The target is a Bet v I/Major latex protein domain-containing protein from Brassiceae.

Target sequence: MVRATMQSSMVGEIETTIEIKAPAQKYYHMLTGKPKDLPKASPENLQRCDVLEGEPGNVGRIIFWNYVTDGQPKVMEERIEALEPKKNLMVSRVIGGDLMKEFKNFFLTIQATPKQRGPGSFVKCQLKYEKIDKKVADPEDILVLFVNASRDMDEMLSSEF

Starting nanobody binder, numbered sequentially along the chain: QVQLQESGGGLVQPGGSLRLSCAASGFTYKHLRMSWVRQAPGEGREWVSDIEALSGETFYADSVKGRFTIARDNVKNTLYLLMDSLKSDDTAVYYCARELEIYRSGTPVSVFHWGQGTQVTVSS

Predicted starting complex, target first:
Amino acid sequence: MVRATMQSSMVGEIETTIEIKAPAQKYYHMLTGKPKDLPKASPENLQRCDVLEGEPGNVGRIIFWNYVTDGQPKVMEERIEALEPKKNLMVSRVIGGDLMKEFKNFFLTIQATPKQRGPGSFVKCQLKYEKIDKKVADPEDILVLFVNASRDMDEMLSSEF
Amino acid sequence: QVQLQESGGGLVQPGGSLRLSCAASGFTYKHLRMSWVRQAPGEGREWVSDIEALSGETFYADSVKGRFTIARDNVKNTLYLLMDSLKSDDTAVYYCARELEIYRSGTPVSVFHWGQGTQVTVSS
Repeated sequence: MVRATMQSSMVGEIETTIEIKAPAQKYYHMLTGKPKDLPKASPENLQRCDVLEGEPGNVGRIIFWNYVTDGQPKVMEERIEALEPKKNLMVSRVIGGDLMKEFKNFFLTIQATPKQRGPGSFVKCQLKYEKIDKKVADPEDILVLFVNASRDMDEMLSSEF
Repeated sequence: QVQLQESGGGLVQPGGSLRLSCAASGFTYKHLRMSWVRQAPGEGREWVSDIEALSGETFYADSVKGRFTIARDNVKNTLYLLMDSLKSDDTAVYYCARELEIYRSGTPVSVFHWGQGTQVTVSS
């Protein structure tokens, strides 16, 4: 009871959803199968992608990112924890980098969903985390990164048609 | 660092006009809803106007409808507020902001990142 209550008070969950023009499967394939294309699409937000371990599109893949939030260069190491291709869903866990200075058990869930009518998709990013200190702000900068990068990806994916 | 830099404020007589600008530096928010918000002396912050990221659709507080125009230049990454027919009640510090709508544990919340502000003073 006490341990669960302490985790509950420091555990946070934030998410955002945006609409894009690209098909959900195209977004998912770029995100999971071609991560090195993300810096090409969104160089102001994602400076570099290095695949440290595993194959693209596989669970257990470890990716190192050089990214920018709030004008500051930062680094992240993430491990792919789950892939559900039929749902266009990816779960990753942050295992290193700047976020680990403020958080532990930090998970990103990204899912693309086709619109029920007409072309285009919704893409959602959910962050689940535990703060190391209750003074730590929620990681809203990561959601801003997600929105900006996803709309840049959408521009690239949409220009292919 | 990311900065939103407002400019174009000043002292103006009632009925006058001003154009405010807001430039982003260091990191661009080109895909986000952008807003103007103002704070008069001794008051809380008051929403003035929004422009949507994709559609470019604009929205205005009733107190400024027909007098103010929000515009965005995505190439220059600059937000504008064109203010006409200024009144003494428009005296405030004007902030530009990027807005992100999120859900915090299932509850919808608007999250803002603010500029430093520019003073507009309307006095006879």

All structures and outcomes here are computed predictions, not measurements, and real binding may differ.

What happens with the binder mutations H31→A and V111→A? In CDR1, H31 lies against target N148 and R151 and hydrogen-bonds to R151 and D152, while V111 in CDR3 rests on target E140.

Prediction: The mutant is far inferior to the start by the score. It has no reliable bound position, perhaps because alanines leave gaps at both sites, though neither mutation can be blamed alone.

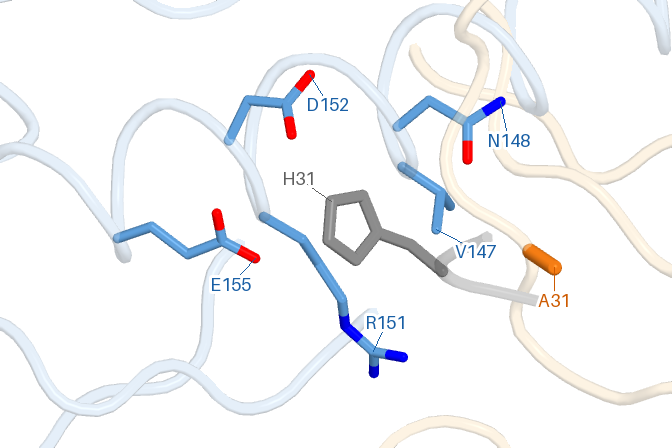
H31→A laid onto the earlier pose, with the old side chain gray, the new one orange, and target residues including N148, R151 and D152 blue. Only one of the repeated predictions is pictured each time, with dashes for its possible hydrogen bonds; the discussion ignores those that don't recur across predictions.

How does the binder fare with Y29→Q and R98→G? Y29 in CDR1 has no consistent target contact, and R98 in CDR3 only grazes target V144.

Prediction: By the score, this pair is far inferior to the start. Its placement is uncertain, and the sparse original contacts do not explain why. Either residue might support the binder's loop shapes.

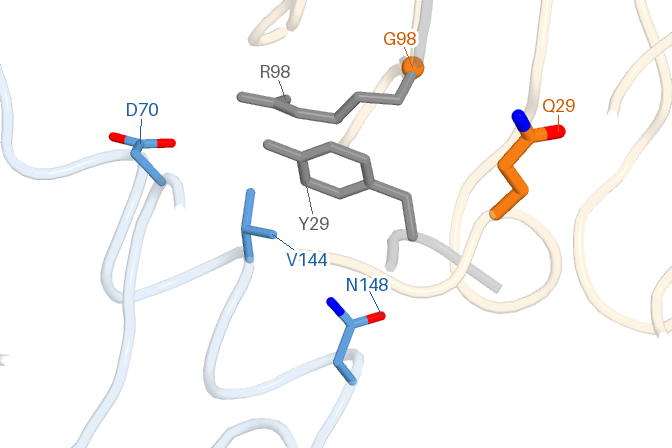
Y29→Q and R98→G overlaid on the earlier pose, with target D70, V144 and N148.

What does Y29→L do alone, at that same noncontacting CDR1 position?

Prediction: The score is about level, so the start remains the current lead. L29 also makes no lasting contact. Elsewhere, binder Q1 gains a backbone hydrogen bond with target D70, and binder L100 loses its packing with target V144. Position 29 appears not to need an aromatic ring.

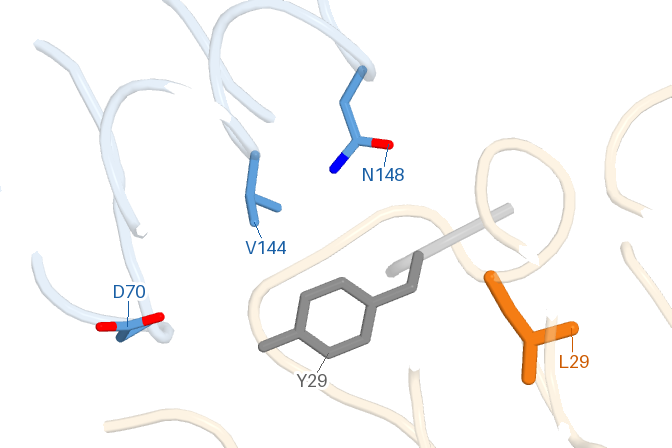
Y29→L with target D70, V144 and N148.

What follows from T28→L and H31→K in CDR1? T28 hydrogen-bonds to target E44, and H31 engages N148, R151 and D152 on the target helix.

Prediction: This mutant is far inferior to the current lead and cannot be placed with confidence. Leucine lacks threonine's hydroxyl, and lysine brings positive charge near target R151, so either could be responsible.

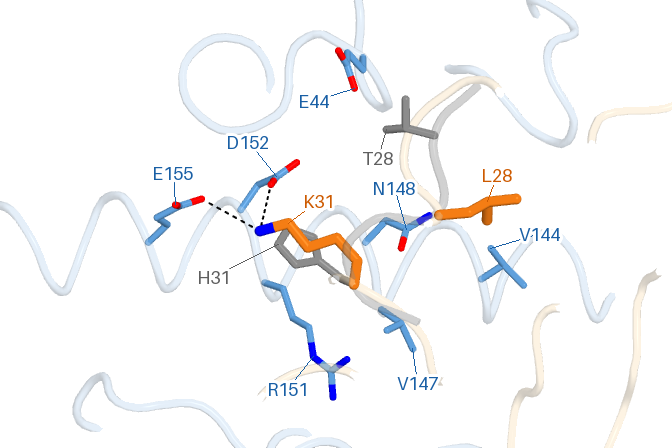
T28→L and H31→K with target E44, N148, R151 and D152.

How does L32→D compare? This CDR1 leucine sits against V147 on the target helix.

Prediction: Aspartate is far inferior by the score, and no dependable complex emerges. A charged group probably pays heavily for shedding water against a nonpolar valine.

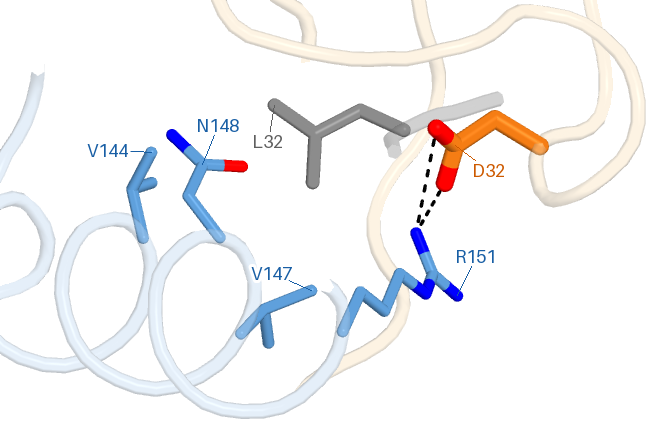
L32→D with target V144, V147, N148 and R151.

What about Y29→Q together with L32→A? Of these CDR1 residues, only L32 has a steady partner, target V147.

Prediction: The result is far inferior to the current lead, with the binding geometry unresolved. Alanine may be too short to cover target V147, but Y29→Q has now appeared in two poor mutants and could contribute.

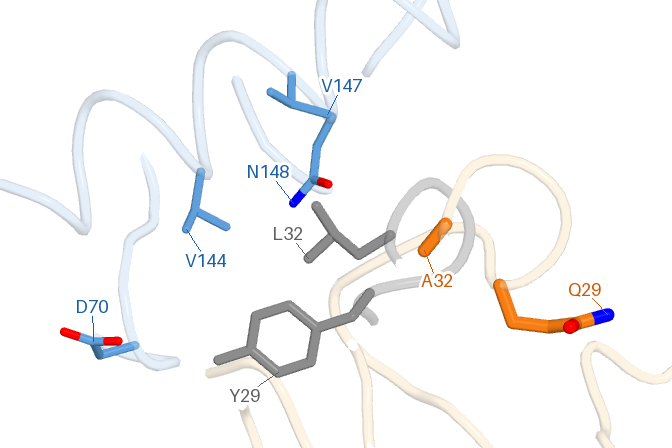
Y29→Q and L32→A with target D70, V144, V147 and N148.

What is the effect of Y103→K in CDR3? Y103 forms a backbone-to-backbone hydrogen bond with E15 on a target strand.

Prediction: Superior by the score, this mutant becomes the current lead. K103 keeps the backbone bond and also packs against target E15. A long, positive side chain plausibly suits this acidic neighbor, although no salt bridge is seen.

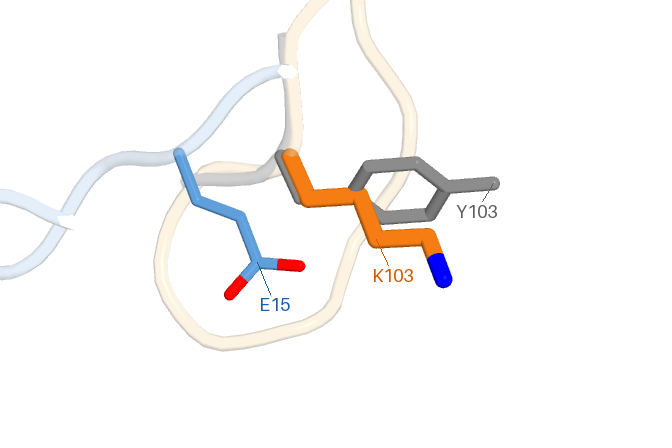
Y103→K with target E15.

How does L32→F fare? In the current lead, this CDR1 leucine only brushes target V144, V147 and N148.

Prediction: The two designs are about equal by the score, and L32 stays. F32 packs against all three residues, and binder H31 adds packing with target D152. However, binder T28, L54 and L100 lose contacts with target E44, R151 and L143, respectively, which may cancel the gain.

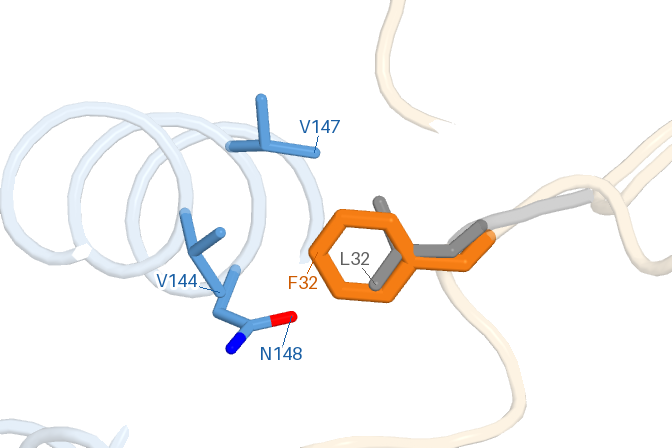
L32→F with target V144, V147 and N148.

What comes of L100→S? This CDR3 leucine nestles against L143 and V144 on the target helix.

Prediction: The mutant is far inferior by the score and finds no convincing bound arrangement. Small, polar serine probably cannot replace leucine on this hydrophobic patch.

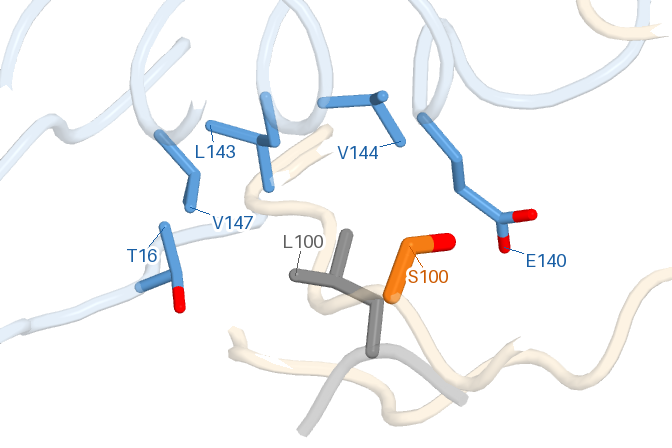
L100→S laid onto the earlier pose, with target T16, E140, L143, V144 and V147.

Where do Y29→I and S105→N leave the design? Y29 in CDR1 has no stable target partner, while S105 in CDR3 pairs backbone to backbone with E13 on the target strand.

Prediction: The pair is superior by the score, and both mutations enter the current lead. N105 keeps the pairing and adds a hydrogen bond to the backbone of target E13. I29 makes no steady contact, and binder T28 loses its bond to target E44. Firmer strand pairing could explain the gain, but neither mutation is tested alone.

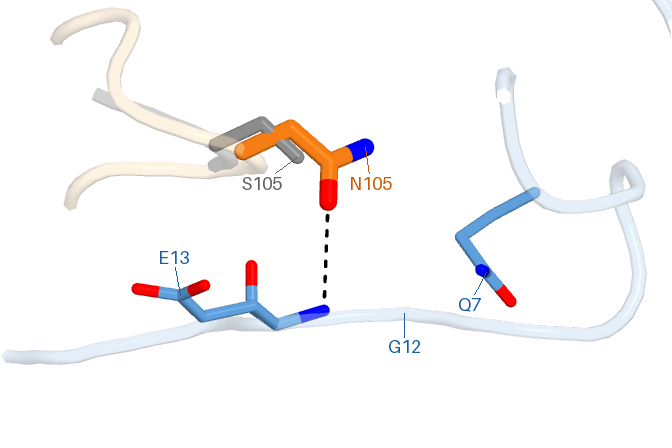
S105→N with target Q7, G12 and E13.

What does L100→V do? In the current lead, this CDR3 leucine rests against target L143.

Prediction: Valine proves far inferior by the score. It contacts target V144 instead of L143. Taken with the serine result, this suggests that the position needs leucine's reach as well as its nonpolar character.

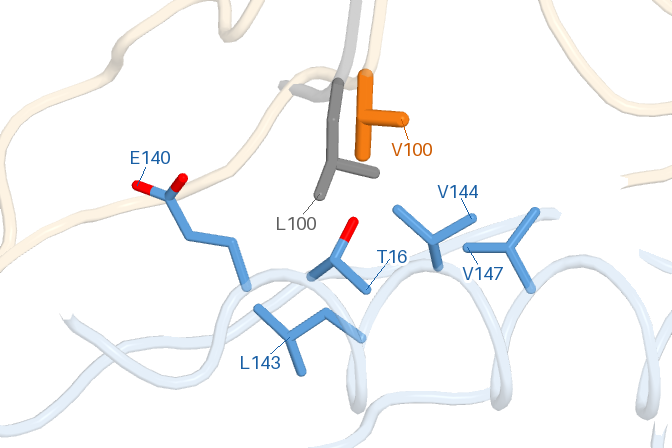
L100→V with target T16, E140, L143, V144 and V147.

How does L32→F fare with binder I29 and N105 in place? Here the CDR1 leucine leans on target V147.

Prediction: This time it is superior by the score and joins the current lead. F32 spreads across target V144, V147 and N148 with no contacts lost elsewhere. The broader ring probably covers the helix better, a benefit that seems to depend on the surrounding binder sequence.

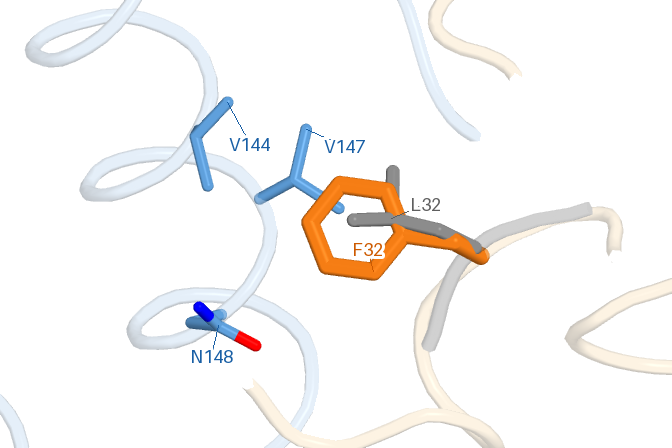
L32→F beside target V144, V147 and N148.

What results from K103→T and N105→S in CDR3? Both residues pair with the target strand's backbone, with K103 also packing against target E15 and N105 making an extra bond to target E13.

Prediction: By the score, the mutant is inferior to the current lead. Backbone pairing survives, but both additional contacts vanish, while binder L54 gains packing with target R151. The shorter side chains probably engage the strand less fully, though their separate effects are unknown.

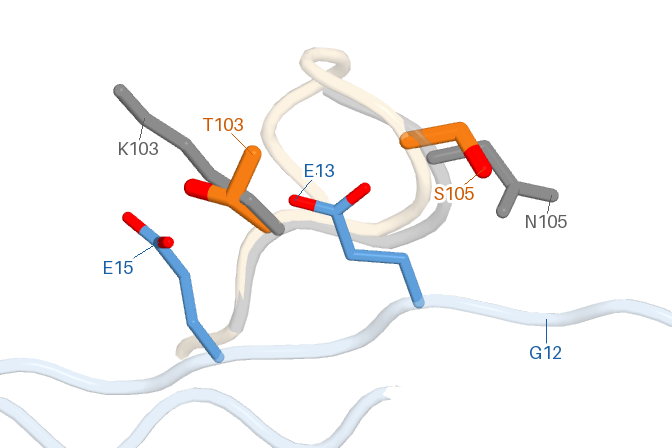
K103→T and N105→S with target G12, E13 and E15.

What happens with H31→Y and E99→V? H31 in CDR1 now hydrogen-bonds to target N148 and D152 and lies against N148 and R151. E99 in CDR3 has no regular target contact.

Prediction: This mutant is superior by the score and takes over as the current lead. Y31 packs along target N148, R151 and D152, retaining the bond to D152, while V99 finds no steady partner. Binder V2 gains a backbone bond with target D70, and binder L54 shifts from target E19 to R151. The larger ring may help, as may removing a negative charge from a loop that meets an acidic surface.

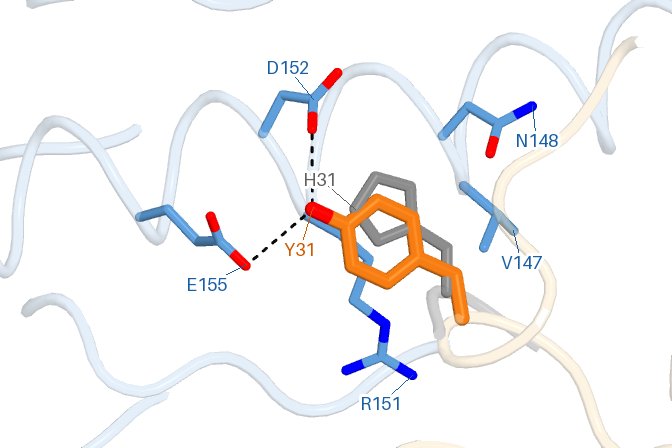
H31→Y with target N148, R151 and D152.

How do Y31→H and R33→K in CDR1 compare? Y31 covers target N148, R151 and D152, whereas R33 makes no persistent target contact.

Prediction: The score is essentially unchanged, and the current lead stands. H31 recovers its bond to target N148, and binder L54 picks up target E19 and K21. Binder V2 lets go of target D70, and binder T28 loses a backbone bond to target N148. Either ring seems workable at 31, which cautions against crediting tyrosine alone for the preceding gain.

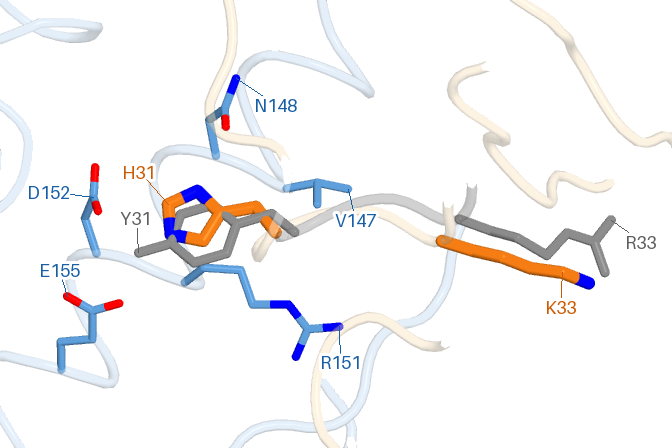
Y31→H and R33→K with target N148, R151 and D152.

What is the effect of F27→L with L54→N? F27 in CDR1 skims target N148, and L54 in CDR2 presses against target R151.

Prediction: The mutant roughly ties with the current lead and is not kept. L27 has no steady contact, N54 only grazes target R151, and the links from binder V2 to target D70 and binder T28 to target N148 disappear. These contacts appear to be secondary.

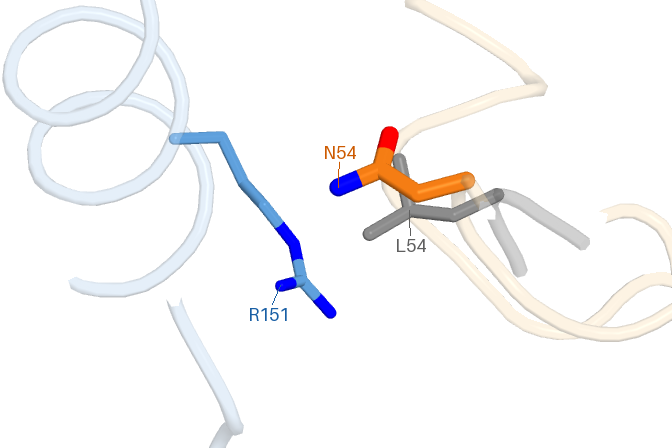
L54→N with target R151.

What do K30→R and Y31→L do in CDR1? K30 forms a salt bridge with target E155, while Y31 lies along target N148, R151 and D152 and hydrogen-bonds to D152.

Prediction: Together they are far inferior by the score. R30 scarcely reaches target E155, and L31 retains only target R151. Binder V2 and T28 again lose their links to target D70 and N148. Since those losses are tolerated in other mutants, the missing salt bridge or polar ring is the likelier cause.

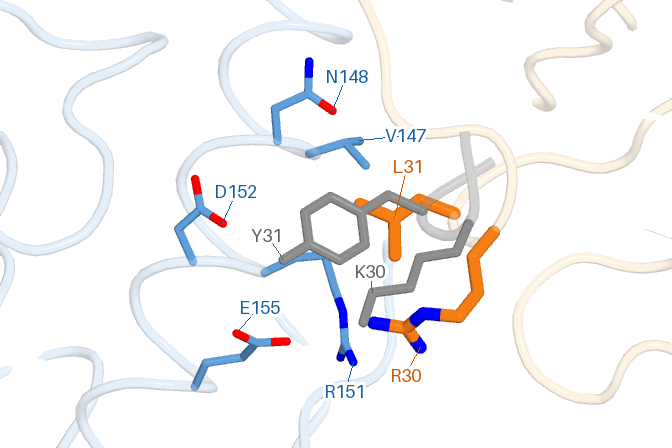
K30→R and Y31→L with target N148, R151, D152 and E155.

How does the design respond to F32→I and V111→I? F32 in CDR1 covers target V144, V147 and N148, and V111 in CDR3 sits against target E140.

Prediction: The mutant ranks as far inferior to the current lead. I32 makes only glancing contact with the three helix residues, while I111 still meets target E140. Lost helix coverage is a plausible cause, though extra bulk at 111 could also matter.

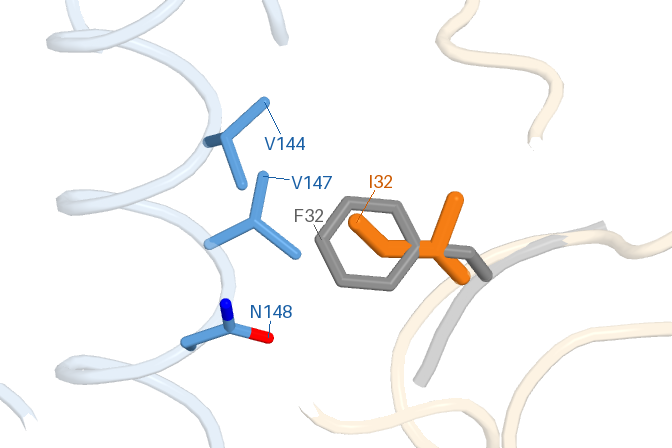
F32→I with target V144, V147 and N148.

The best design overall carries Y29→I, H31→Y, L32→F, E99→V, Y103→K and S105→N. It is far superior to the start by the score, and its interface is predicted with confidence.

Final sequence: QVQLQESGGGLVQPGGSLRLSCAASGFTIKYFRMSWVRQAPGEGREWVSDIEALSGETFYADSVKGRFTIARDNVKNTLYLLMDSLKSDDTAVYYCARVLEIKRNGTPVSVFHWGQGTQVTVSS

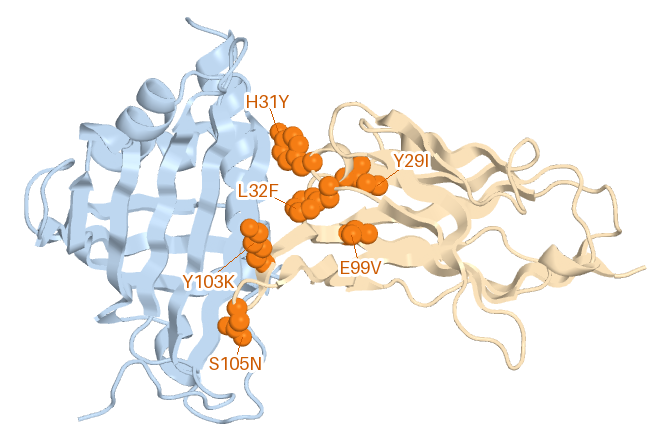
The whole final complex, with the target pale blue, the binder pale orange and side chains that differ from the start as orange spheres.

Along the target helix, the predictions favor a hydrogen-bonding ring, tyrosine or histidine, at binder position 31, facing target N148, R151 and D152. They also favor phenylalanine at 32, over target V144 and V147, and leucine at 100, reaching target L143. The best design retains K30 opposite target E155, R98 against target V144 and V111 against target E140, although none is tested alone.

Along the target strand, the predictions favor CDR3 backbone bonds to target E13, E15 and T16, supplemented by lysine at 103 and probably asparagine at 105. Binder I102 packs against target I14 and L143, and binder R104 forms salt bridges with target D138 and E140, but their importance is inferred from contacts only.

Binder positions 27, 29, 33 and 54 appear to tolerate some change. The predictions argue against aspartate at 32 and shorter side chains at 100. Less certainly, because the evidence comes from paired mutations, they disfavor losing the ring at 31, alanine or isoleucine at 32, glutamine at 29 and glycine at 98.